# Minibinder mutations at the Vibrio YopX domain interface

A tryptophan on a β-strand, with a tyrosine and a phenylalanine nearby, marks this binding site on a YopX protein domain-containing protein from Vibrio. The binder is a three-helix design of 89 residues. All structures and effects described here are computed, not measured.

Target sequence: MLEAKYKAVILKGKNASNQIHDVLAINFKEKTVQLSGCPAQTSLKSVSLLPYTQIKDSDGKELYLGDLVRCHHDEMIREVDWNYEDCGFILREYGETRDSKDENKKRFMDPLYFSDTKVTFYANKHDGTTDERDFVQYI

Starting binder: MTFEEAMQQLRGVVSYYRVMLALKIMEGDGLSPEKFEEFLEEFSRSALHQMNKAAPKLPESEREEFIREVNELMREFIAEARRIWRASQ

Binder helix 1 runs across the site, from the target's aromatic cluster of W82, Y84 and F89 to a hydrophobic patch around Y6, F28, L44 and L49. Helix 2 meets the target loop at E85, D86 and C87, while helix 3 reaches target F28. Each candidate is made from and compared with the parent sequence, meaning the best design at that point.

## Helix 2 at the C87 loop

S46I+E80K changes binder S46, which rests against target C87, and binder E80, a helix 3 residue with no consistent target contact. Predicted binding is much weaker, and no reliable complex emerges. A branched isoleucine may crowd the loop where serine fits, although its effect cannot be separated from the charge reversal at position 80.

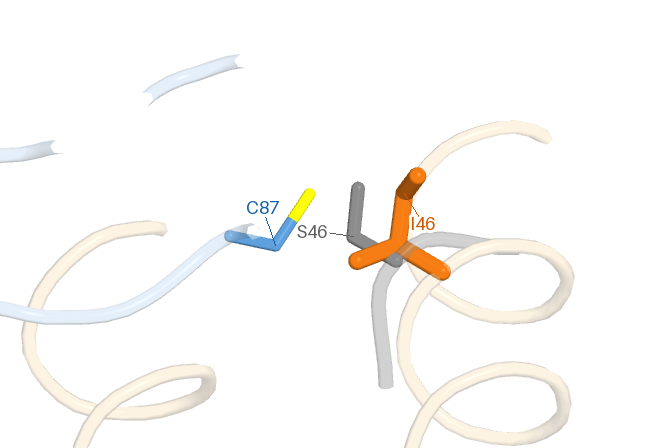
S46I beside target C87, with the old side chain in gray, the new one in orange and the target in blue. In every panel, a dashed line is a polar contact in that particular model; the discussion ignores those that don't recur across predictions.

## Helix 1 along the site

G12L adds a side chain where the binder's glycine only grazes target T53, Q54, W82 and F89. The candidate underperforms badly in silico and cannot be placed on the target with confidence. The helix probably passes too close to the target here to leave room for leucine.

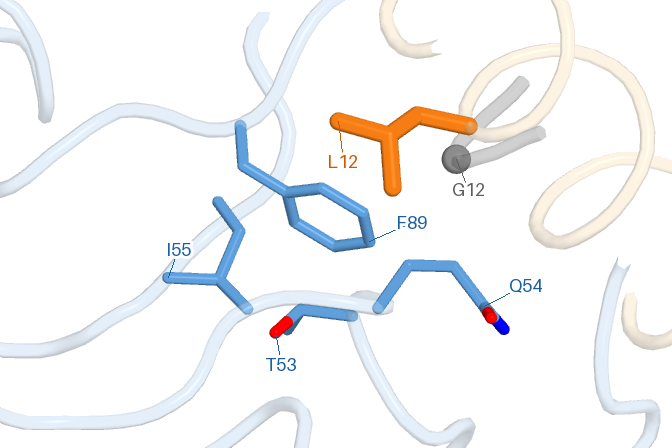
G12L among target T53, Q54, I55 and F89.

Near the end of helix 1, M26S shortens a methionine that lies against target K31 and L44. The mutation is computed to be favorable and joins the parent sequence. Serine keeps the contact with L44 and gives up the one with K31. A small polar residue may suit this edge of the site better than a long, flexible one, though the contacts alone do not explain the gain.

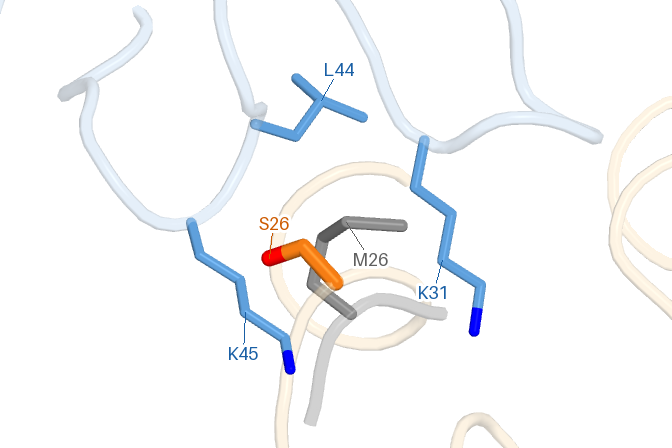
M26S near target K31, L44 and K45.

R11Y+A22I replaces an arginine that contacts target L2 and Q54, along with an alanine that hardly reaches target F28, L44 and L49. Predicted binding is stronger, and both mutations are carried forward. Binder Y11 retains the arginine's partners and adds target M1, while binder I22 nestles among target Y6, F28, L44 and L49. The backbone of binder I25 also gains a hydrogen bond to target K31, and binder S88 loses touch with target F28. Isoleucine plausibly fills hydrophobic space that alanine leaves empty, and tyrosine offers a broad packing surface, but neither can be credited alone.

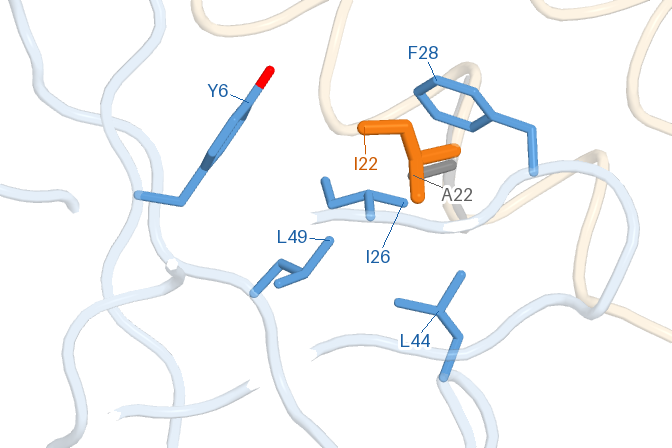
A22I with target Y6, I26, F28, L44 and L49.

In Q8Y+V14I, the outgoing glutamine brushes target Q54 and the valine sits against target L2. The pair is predicted to weaken binding and is not kept. Binder Y8 leans on Q54 and hydrogen-bonds to the backbone of target M1, while binder I14 still meets L2. These contacts give no clear reason for the loss, and they show that an added hydrogen bond need not improve a design.

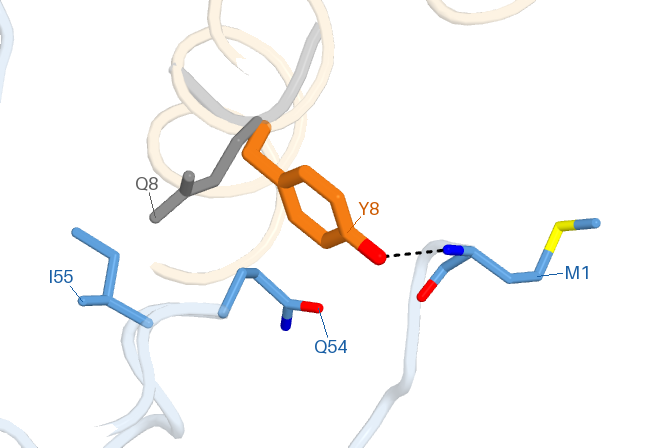
Q8Y near target M1, Q54 and I55.

## The aromatic cluster and the hydrophobic patch

Binder Y16 lies against target W82, Y84 and F89 and hydrogen-bonds to Y84, whereas binder M20 has no regular partner on the target. Y16F+M20R changes both. Predicted binding is essentially unchanged, so the parent sequence stands. Binder F16 keeps its packing with W82 and Y84 but loses F89 and the hydrogen bond. Binder R20 now bonds to Y84, and binder S15 gains contact with target Q54. Either the tyrosine hydroxyl matters little or the arginine makes up for it.

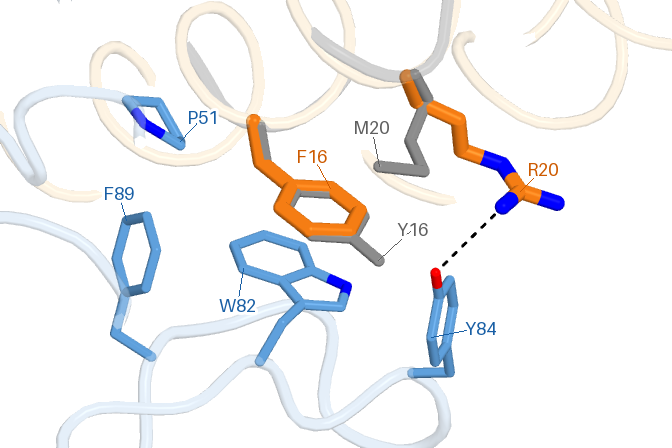
Y16F+M20R with target P51, W82, Y84 and F89.

G12Q+Q50Y alters the glycine that skims target T53, Q54, W82 and F89, together with a helix 2 glutamine in faint contact with target D86 and C87. The combination is computed to be unfavorable and is dropped. Binder Q12 fits against target Q54, I55 and F89 and hydrogen-bonds to the F89 backbone, while binder Y50 only brushes C87. Binder Q9 and V13 gain contacts on the same target loop. However, binder S15 loses its hydrogen bond to the target Y52 backbone, and binder Y16 and R18 part from target F89 and Y6, respectively. This suggests that the helix shifts to make room for glutamine, although Q50Y may contribute.

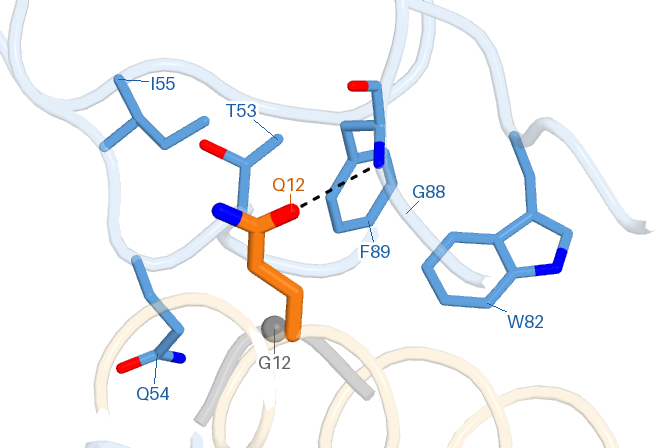
G12Q among target T53, Q54, I55, W82, G88 and F89.

I22E puts glutamate in place of the binder isoleucine that contacts target Y6, F28, L44 and L49. It is predicted to weaken binding sharply, leaving no dependable bound arrangement. The likely cost is that of stripping water from a carboxylate in a largely nonpolar patch.

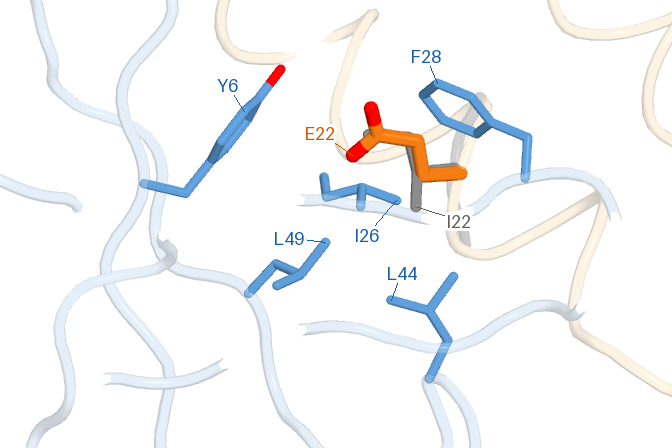
I22E with target Y6, I26, F28, L44 and L49.

## The acidic loop

K53R exchanges a helix 2 lysine that forms a salt bridge with target D86 and a hydrogen bond to its backbone. The candidate performs on a par with the parent sequence in silico and is not adopted. Arginine preserves the backbone bond and rests against D86 without the salt bridge, and binder S15 picks up target Q54. The new packing may offset the lost bridge, or the bridge may be worth little.

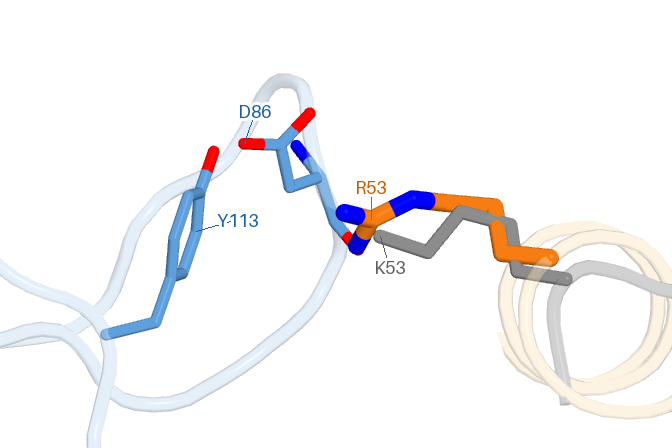
K53R near target D86 and Y113.

One turn away, H49V removes a histidine that hydrogen-bonds to the backbone of target E85 and touches target D86 and C87. The mutation is computed to be neutral, and histidine stays. Valine retains only C87, but binder Q50 gains a hydrogen bond to that residue's backbone, and binder S15 again meets target Q54. The loop seems to accept more than one pattern of contacts.

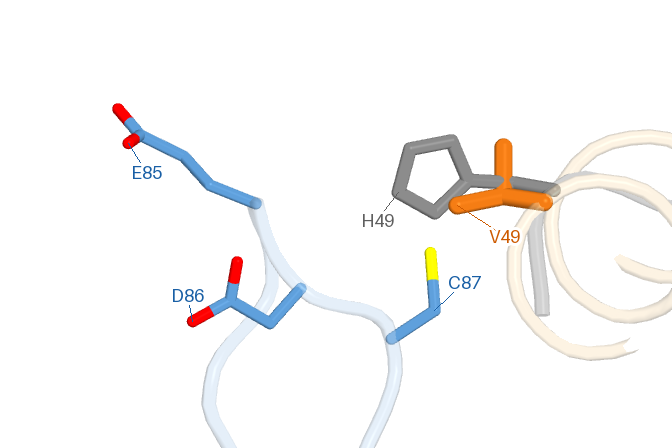
H49V beside target E85, D86 and C87.

## Helix 3 at the rim

L73W enlarges a binder leucine that just reaches target L2. Predicted binding is weaker, so leucine is retained. The tryptophan makes fuller contact with L2, but binder K53 loses its salt bridge to target D86. Because K53R gives up that bridge without a net penalty, its loss is a doubtful explanation on its own. The bulky ring may instead disturb how the helices sit.

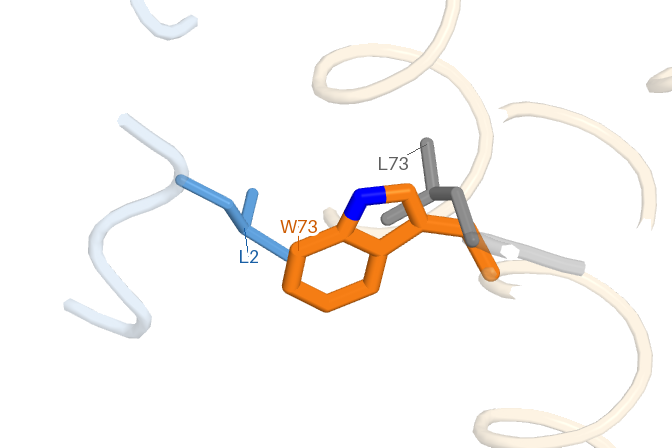
L73W next to target L2.

M20L+A87M involves a helix 1 methionine with no lasting target contact and a helix 3 alanine at the fringe of target F28 and K29. The pair leaves predicted binding about where it is, and neither mutation is kept. Binder L20 still has no steady partner, while binder M87 settles against F28. Binder I22, I25 and I84 already contact that ring in the parent sequence, so further coverage may add little.

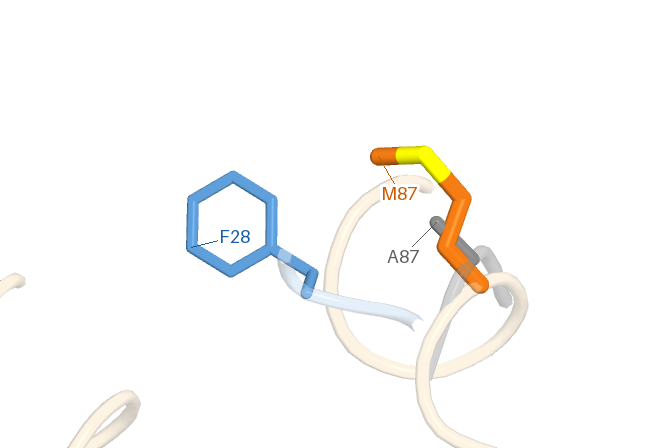
A87M next to target F28.

## The middle of helix 1

Q8D+S15E replaces the glutamine that lightly touches target Q54 and the serine that hydrogen-bonds to the target Y52 backbone. This candidate underperforms by a wide margin in silico. Binder D8 only skims target M1, T53 and Q54. Binder E15 lies against target L2 and A4, and the backbone bond is gone. Binder R18 gains a hydrogen bond to target Y6, but binder I22 loses Y6 and binder V14 loses L2. Glutamate is probably too long to take over the serine's close approach, though the added negative charge at either position could also matter.

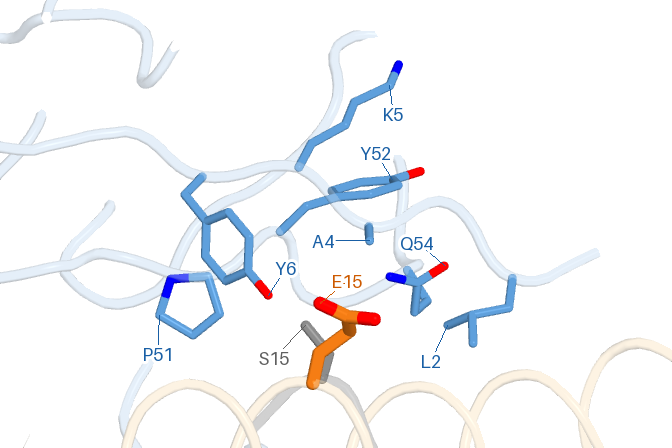
S15E among target L2, A4, K5, Y6, P51, Y52 and Q54.

G12Y+Y16L moves the tyrosine one turn along the helix. In the parent sequence, G12 lies lightly over target T53, Q54, W82 and F89, and Y16 engages target W82, Y84 and F89. The change is computed to be highly unfavorable, with no trustworthy complex to inspect. Crowding at position 12 would agree with the leucine and glutamine candidates, and losing the ring at position 16 may add to the cost.

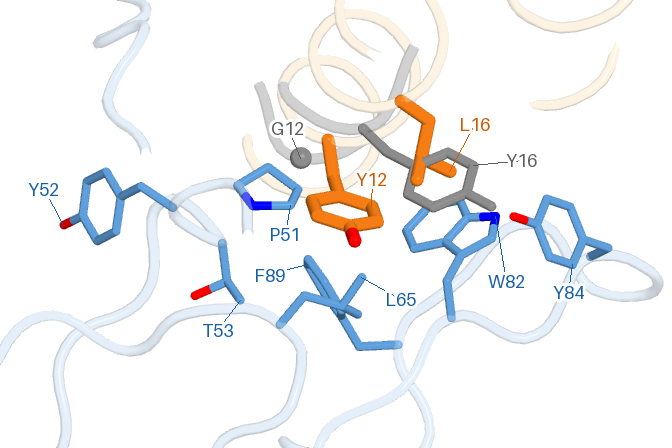
G12Y+Y16L with target residues including Y52, T53, W82, Y84 and F89.

Y16H changes only the binder tyrosine that packs into the aromatic cluster and hydrogen-bonds to target Y84. Predicted binding is far weaker. Histidine still touches target W82 and Y84 and forms a hydrogen bond to W82, but it loses target F89 and the bond to Y84. Binder Q50 gains a bond to the target C87 backbone. Phenylalanine gives up the same tyrosine contacts in Y16F+M20R with no net penalty, so the likelier problem is a smaller, more polar ring in hydrophobic surroundings.

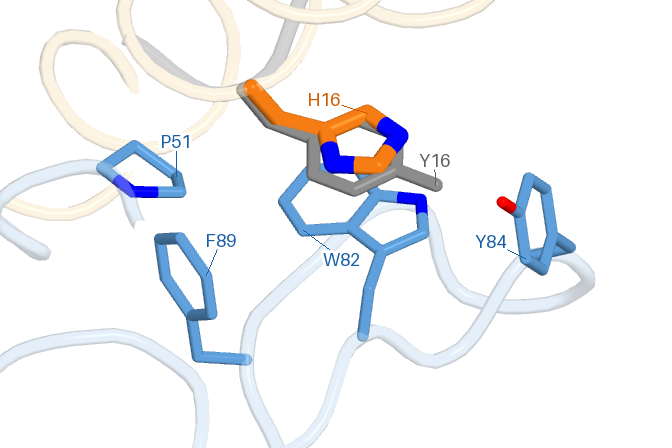
Y16H with target P51, W82, Y84 and F89.

Y16F+A54V takes the Y84-bonded hydroxyl from that same tyrosine and enlarges a helix 2 alanine with no stable target contact. In silico the candidate roughly matches the parent sequence, which is retained. Binder F16 again rests on target W82 and Y84, and binder V54 finds no steady partner. With no arginine at position 20 to replace the hydrogen bond, the result suggests that the ring matters more than its hydroxyl.

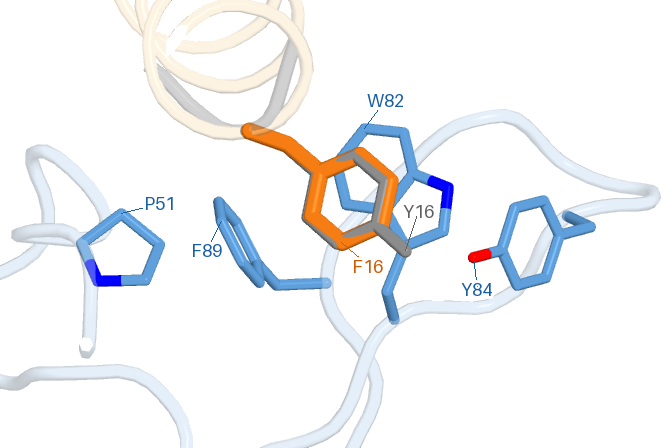
Y16F with target P51, W82, Y84 and F89.

## The whole interface

The best design carries R11Y+A22I+M26S. Its predicted binding is much stronger than that of the starting binder, and its interface is modelled with confidence.

Final binder: MTFEEAMQQLYGVVSYYRVMLILKISEGDGLSPEKFEEFLEEFSRSALHQMNKAAPKLPESEREEFIREVNELMREFIAEARRIWRASQ

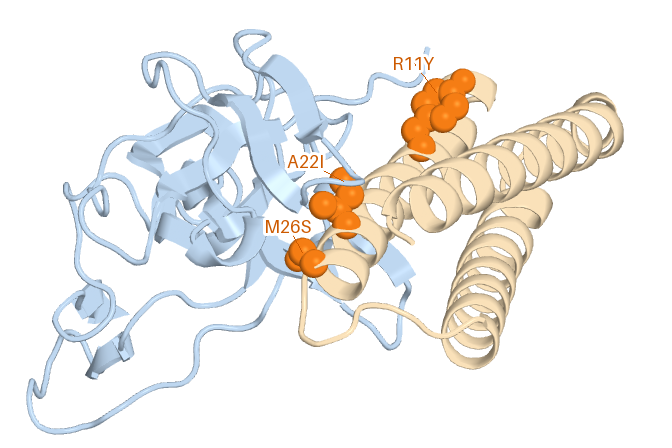
The final complex, with the target in pale blue, the binder in pale orange and the side chains changed by R11Y+A22I+M26S as orange spheres.

The predictions favor an interface carried by binder helix 1. Position 16 needs a large, mostly nonpolar ring, tyrosine or phenylalanine, against target W82 and Y84. Position 22 suits a hydrophobic residue such as isoleucine, which covers the patch around target F28 and L49 together with binder V19 and I25. Tyrosine at position 11 is favored in combination with that isoleucine. Small residues fare best at three binder positions: glycine at 12, serine at 15 for its bond to the target backbone, and serine at 26. Positions 49 and 53 on helix 2 tolerate valine and arginine, respectively, without benefit.

The predictions argue against bulk at binder position 12, histidine at 16 and negative charge at 22. They also disfavor tryptophan at 73 and, on the evidence of paired mutations only, glutamate at 15 and isoleucine at 46. Overall, they favor covering the target's hydrophobic surfaces while leaving helix 1 room to lie close.